Side-chain swaps in a nanobody directed at a HicB family antitoxin

An arginine on a beta strand marks the site considered here, a patch of sheet that also presents isoleucines and a tyrosine and borders a charged loop. The target is a type II toxin-antitoxin system HicB family antitoxin from Pseudomonadota, possibly a single domain of it, and the binder is a nanobody. All structures are modeled, and every effect on binding is an estimate that has not been tested by experiment.

Target sequence: MNTMNYHGYTARLAYDERGHIFIGRVLGLRAPITFYAQTVEGLRVQFHAAIDSYLSACLDRGIRPEEPISGRVQLRLAPEMHGAVRVAAQTARKTVNQWVCEVLGQALRG

Starting nanobody: EVQLVESGGGVVQPGGSLRLSCVASRIGFALEVVAWYRQTPGNQRDWLATIFPDGNTMYADSVKGRFTVSRDNAKNTVYLQMNSLRPEDTALYYCRDIFDDYWGQGTLVTVSS

Modelled complex:
Amino acid sequence: MNTMNYHGYTARLAYDERGHIFIGRVLGLRAPITFYAQTVEGLRVQFHAAIDSYLSACLDRGIRPEEPISGRVQLRLAPEMHGAVRVAAQTARKTVNQWVCEVLGQALRG
Amino acid sequence: EVQLVESGGGVVQPGGSLRLSCVASRIGFALEVVAWYRQTPGNQRDWLATIFPDGNTMYADSVKGRFTVSRDNAKNTVYLQMNSLRPEDTALYYCRDIFDDYWGQGTLVTVSS
């Protein structure tokens, strides 16, 4: 997956080959932030501008900007599931975090 | 699974007009960056126009001035207004949500004298 990063925010990138345009979407925000350009460098400029504009608007309105995606998730598991996950990870000779991440990755692919 | 649904195709005389619509099959799925394409038999799908969530638009040179893409975010619908239609505009027309890569099944437009 192609991405760009700026000020802790991550954008997912796509290229529409038929339309000859690069487009981007900032991840993890409730309000959609999209941007586009005909070159990768132009796309980076538009990404930075979009984030700068978002942060400036939040400051002007006294609103706390939404946090960028950190990669950290806190889960609350039923005790039975927690035990089963621990055993599965141990059997695979992995940490719980490693095992869970692999399972999530598989689920997201398919 | 989300699919897009095109509608509004039909048979029209040269010089006529049609308005196509594009909606998502799932309630709650918000269309974002949507593009229109068309395909004739034996050819690849040709890009026609793109509309962004902010309302900005892009057009292929072949349709600029004749086709207009627009959106109604309250109805979660994207439109393609086709004016001054020509026989060479006869094709199967598709919409696509670019980021999620959802396509419709197409709506047929036939321009015949």

Numbering is sequential along each chain and follows no antibody scheme. Each candidate is made from, and compared with, the best design so far.

(1) F52Y adds a hydroxyl to a CDR2 ring that rests against target I23 and Y36. For this swap, predicted binding to the target is much lower. The complex cannot be modeled reliably, so new contacts are unknown. The largely nonpolar surroundings may offer the hydroxyl neither room nor a partner.

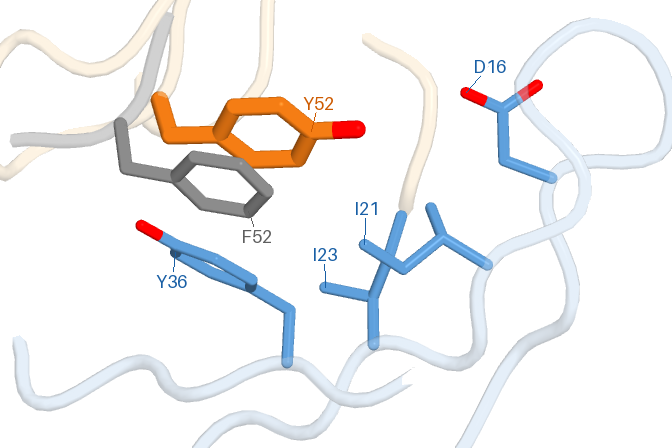
F52Y near target I21, I23 and Y36, with the old side chain gray, the new one orange and target residues blue. Throughout, dashed lines are the polar contacts of just the one model drawn; the text follows the consensus of the predictions, so the two can differ.

(2) A30R+D54E changes a CDR1 and a CDR2 residue, neither in steady contact with the target. With this pair, predicted binding improves, and both are carried forward. Binder R30 makes no steady contact, but E54 hydrogen-bonds to target T34, plausibly through its longer reach. Binder P53 now meets target P32, and M58 meets Y36, while the links from binder N56 to Y36 and D100 to R25 lapse. Neither swap can be credited alone.

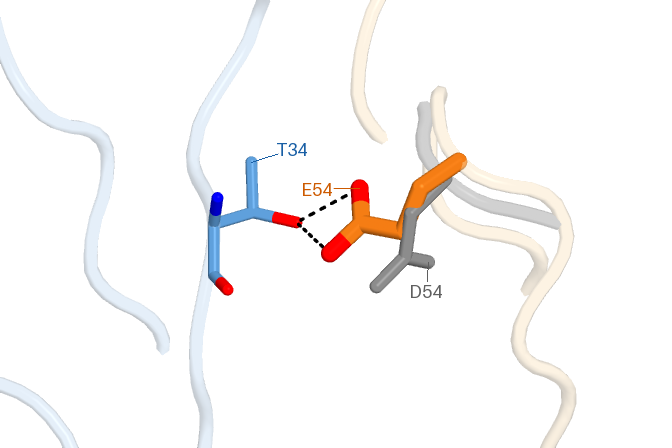
D54E beside target T34, with the old binder laid onto the new pose.

(3) E54D+F99V shortens the acid bonded to target T34 and replaces a CDR3 ring. Binder F99 lies across target R12, L13, A14, I23, G24 and R25, and has a backbone hydrogen bond to R12. For this pair, the model expects binding to fall sharply. No dependable pose emerges. Both side chains lose reach, but their effects cannot be separated.

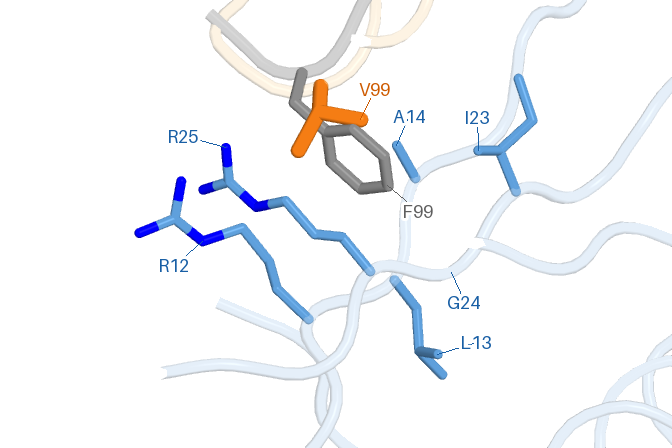
F99V with target R12, A14, I23 and R25.

(4) F99E puts an acid in place of the ring spanning target R12, I23, R25 and their neighbors. Here, predicted binding to the target is lower. E99 touches R25 and forms a salt bridge with it, but loses the other contacts, including the backbone bond to R12. In this pose, the charge pair apparently does not make up the loss.

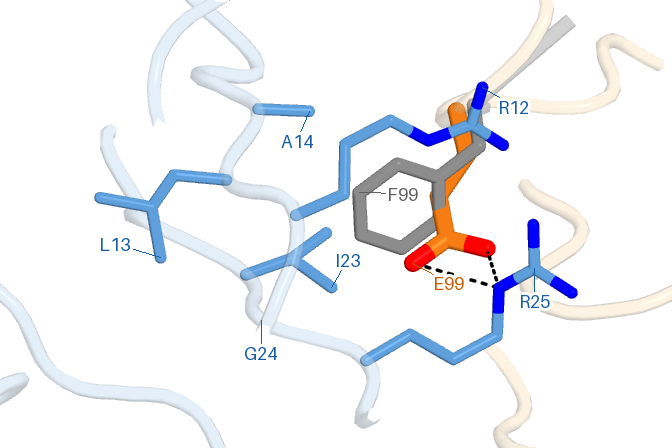
F99E with target R12, A14, I23 and R25.

(5) M58L alters a CDR2 residue that touches target I21 and Y36. With M58L, modeled binding improves, and the swap is kept. Leucine retains only the Y36 contact, so added contacts do not explain the gain. A less flexible hydrophobic side chain may settle against the ring at lower cost.

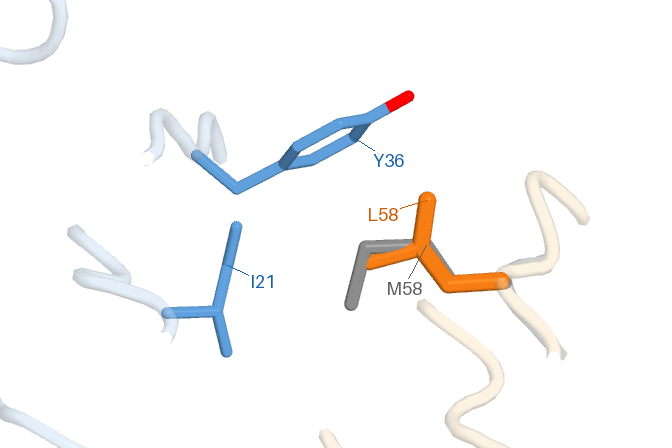
M58L beside target I21 and Y36.

(6) F99Y adds a hydroxyl to the binder ring lying between target R12 and R25. For F99Y, the model expects binding to fall steeply. Tyrosine preserves the old contacts and adds hydrogen bonds to the backbone of target R12, I23, G24 and R25, while framework Y37 of the binder loses its packing against target D16. The contacts hardly explain so large a drop, though burying a hydroxyl may be costly.

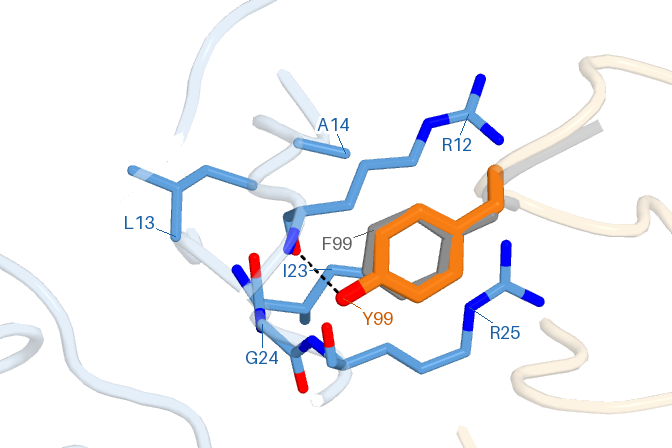
F99Y with target R12, I23, G24 and R25.

(7) L58E introduces a charge where binder leucine leans on target Y36. For L58E, predicted binding to the target is far lower. Glutamate still touches Y36 but gains no salt bridge or hydrogen bond. The likely penalty is stripping water from a carboxylate with nothing in return.

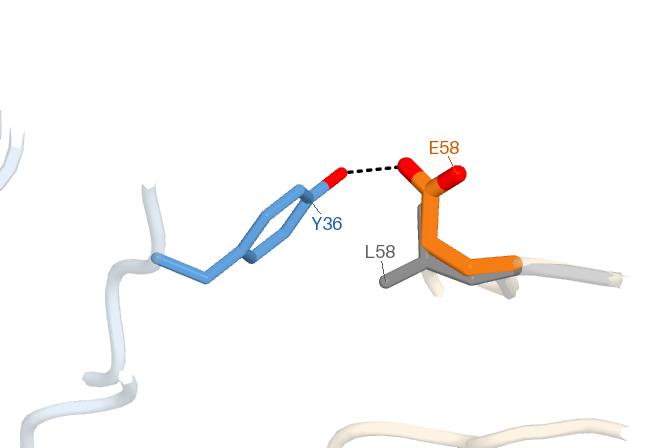
L58E beside target Y36, with the old binder laid onto the new pose.

(8) L58Y+R96S enlarges the residue against target Y36 and removes a CDR3 arginine that pairs with target D16 but sits near the like-charged R18. With these swaps, predicted binding weakens greatly. The binder's placement becomes uncertain. Crowding at Y36, loss of the salt bridge, or both could be responsible.

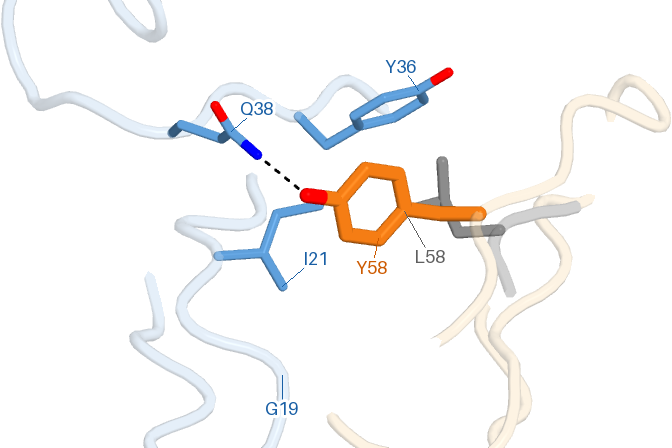
L58Y near target G19, I21, Y36 and Q38.

(9) E54L replaces the CDR2 glutamate that hydrogen-bonds to target T34, including its backbone. For E54L, the model expects binding to hold about steady, and E54 stays. Leucine gives up those bonds and rests against target P32. Nonpolar contact seems able to stand in for them, which suggests they are not essential.

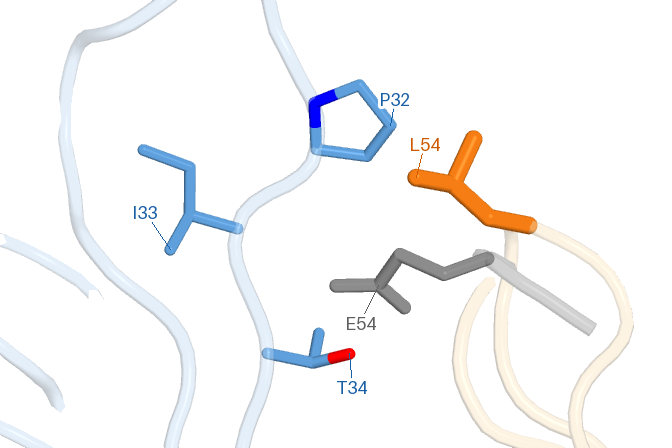
E54L with target P32, I33 and T34.

(10) F99Q substitutes a neutral amide for the ring covering target R12, I23, R25 and nearby residues. For this candidate, predicted binding to the target is lower. Glutamine hydrogen-bonds to the R12 backbone and touches I23 but loses R25. It seems to supply neither the ring's broad coverage nor a charge to complement the arginines.

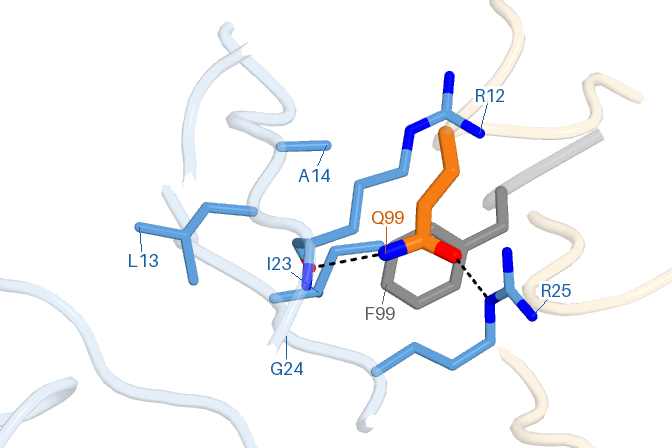
F99Q with target R12, I23 and R25.

(11) F99D places a short acid where the binder ring meets target R12, I23 and R25. With F99D, modeled binding weakens markedly. Aspartate keeps the backbone bond to R12 and forms a salt bridge with R25, but E32 in the binder's CDR1 loses its own bridge to R25. The acid may merely displace an existing partner while giving up most of the packing.

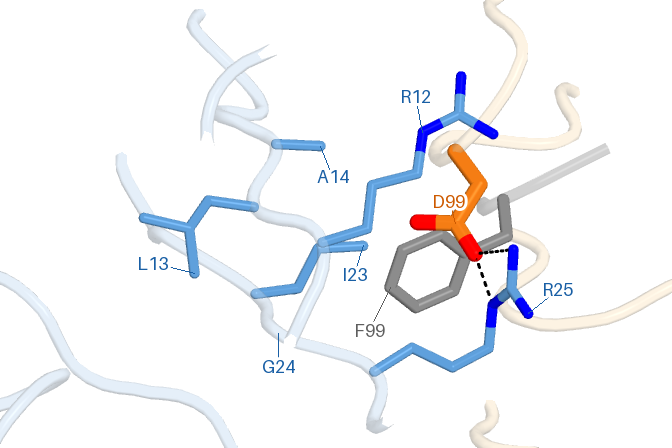
F99D with target R12, A14, I23 and R25.

(12) V33F+F52D enlarges a CDR1 valine that touches target I23 and turns the CDR2 ring against I23 and Y36 into an acid. For the pair, the model expects binding to fall substantially. Binder F33 reaches target I23, T34 and Y36, whereas D52 only grazes the latter two. Binder Y37, P53 and E54 also lose contacts. The relocated ring may shift CDR2, or the charge may suit this patch poorly; neither effect is isolated.

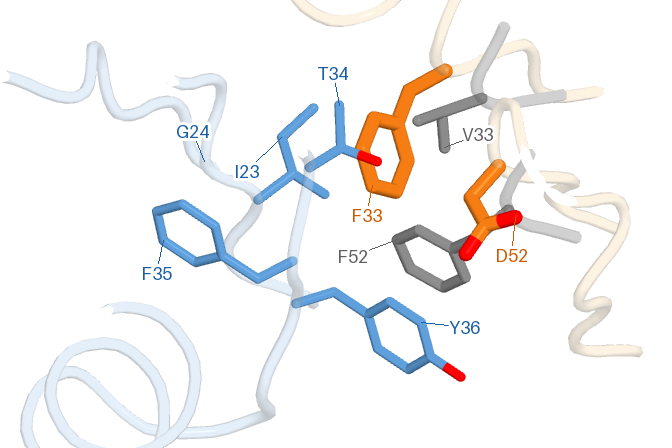
V33F+F52D with target I23, T34, F35 and Y36.

(13) F99E again replaces the ring across target R12, I23 and R25, now in a binder carrying L58. For F99E on this background, predicted binding to the target is higher, and the swap is adopted. E99 bridges to R25 and this time keeps both its packing and its backbone bond at R12. Binder F52 gains contact with target T34, and R96 gains a salt bridge to E17. Engaging both arginines may be what distinguishes this from candidate 4. The two differ only by M58L, and the contacts do not show how that would alter the outcome.

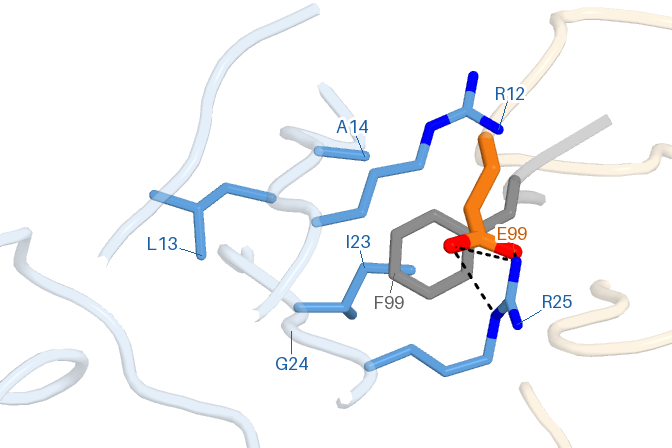
F99E in the L58 binder, with target R12, I23 and R25.

(14) V33T+E54H adds a hydroxyl to the binder residue touching target I23 and replaces the glutamate that lies against P32 and bonds to T34. With both swaps, predicted binding weakens sharply. No trustworthy arrangement is found. Since leucine is tolerated at position 54, the lost bonds are probably not the whole cause; polarity beside I23 or the shape of histidine may contribute.

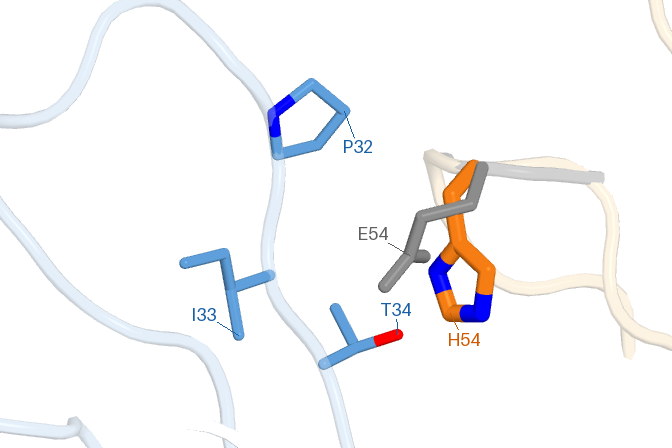
E54H near target P32, I33 and T34, with the variant laid onto the earlier design's pose.

(15) F52V shrinks the binder ring that now contacts target I23, T34 and Y36. For F52V, the model expects binding to fall a long way. The pose is left unresolved. Valine is probably too short to span these residues and, taken with F52Y, suggests a need for close fit as well as hydrophobicity.

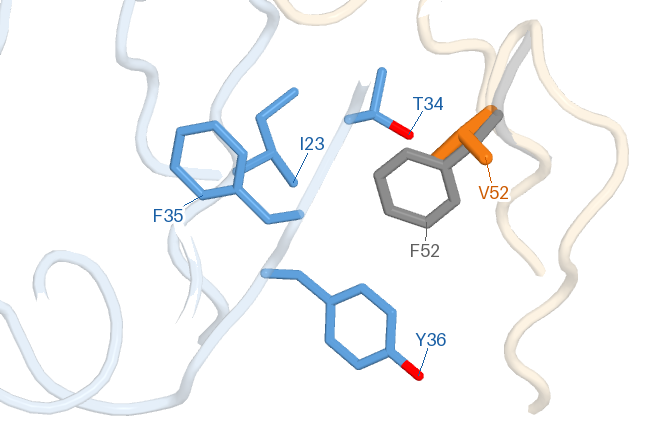
F52V near target I23, T34 and Y36, with the variant laid onto the earlier design's pose.

(16) L58Y, this time alone, replaces the binder leucine against target Y36. For this swap, predicted binding to the target is much lower. The model cannot place the binder with confidence, even with R96 intact. A bulky, rigid ring may not fit where leucine and methionine do.

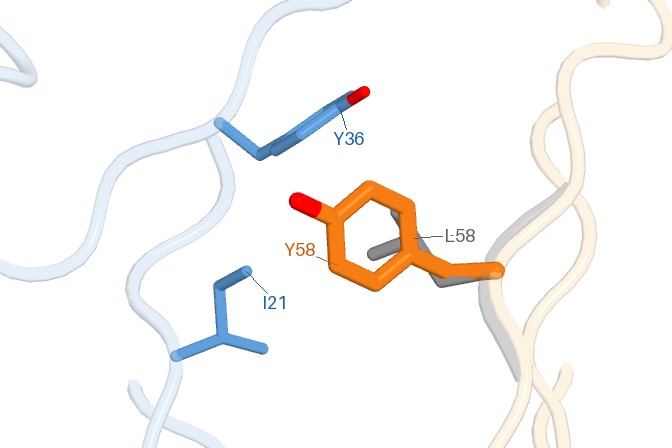
L58Y near target I21 and Y36, with the variant laid onto the earlier design's pose.

(17) R96Y+I98N replaces the CDR3 arginine bridging target D16 and E17 and the isoleucine touching D16 and I23. With this pair, predicted binding weakens severely. No reliable complex is obtained. Charge pairing and hydrophobic cover are removed together, and either loss could matter.

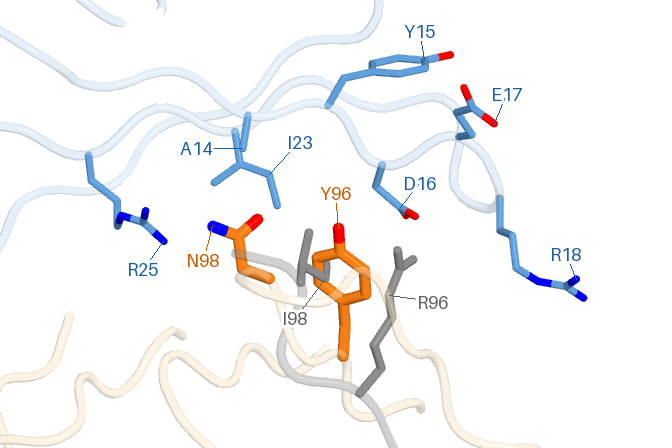
R96Y+I98N with target D16, E17, R18 and I23.

The best design overall is candidate 13, which carries A30R+D54E+M58L+F99E and is predicted to bind far better than the start, with a confidently modeled interface.

Final nanobody: EVQLVESGGGVVQPGGSLRLSCVASRIGFRLEVVAWYRQTPGNQRDWLATIFPEGNTLYADSVKGRFTVSRDNAKNTVYLQMNSLRPEDTALYYCRDIEDDYWGQGTLVTVSS

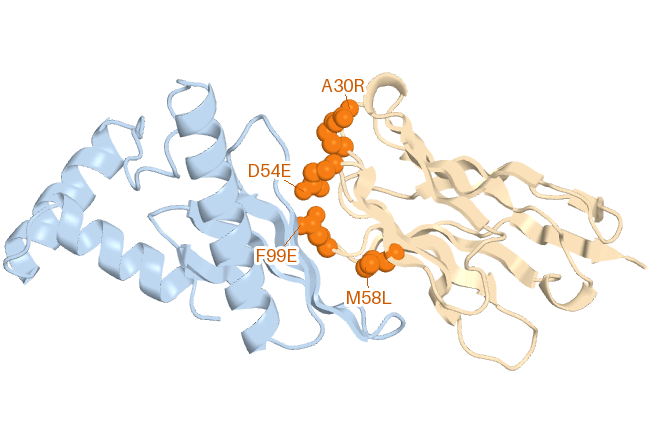
The final complex, with the target pale blue, the binder pale orange and side chains that differ from the start as orange spheres.

The predictions favor a nonpolar center over target I23 and Y36, supplied by binder V33, F52, L58 and I98. Phenylalanine is preferred at position 52 and a medium-sized aliphatic residue at 58. Tyrosine at either, valine at 52 and glutamate at 58 are best avoided. Beside target P32 and T34, position 54 accepts glutamate or leucine.

Around this center, the predictions favor complementary charges. Binder R96 pairs with target D16 and E17, while E32 and E99 pair with R25 and D100 with R12. Framework Y37, R45 and W47, never varied, hold the target stretch from D16 to G19. The evidence for R96, V33 and I98 comes only from paired swaps. At position 99, glutamate is favored over phenylalanine only in the L58 binder, where it engages both R12 and R25; aspartate, glutamine and tyrosine are all disfavored.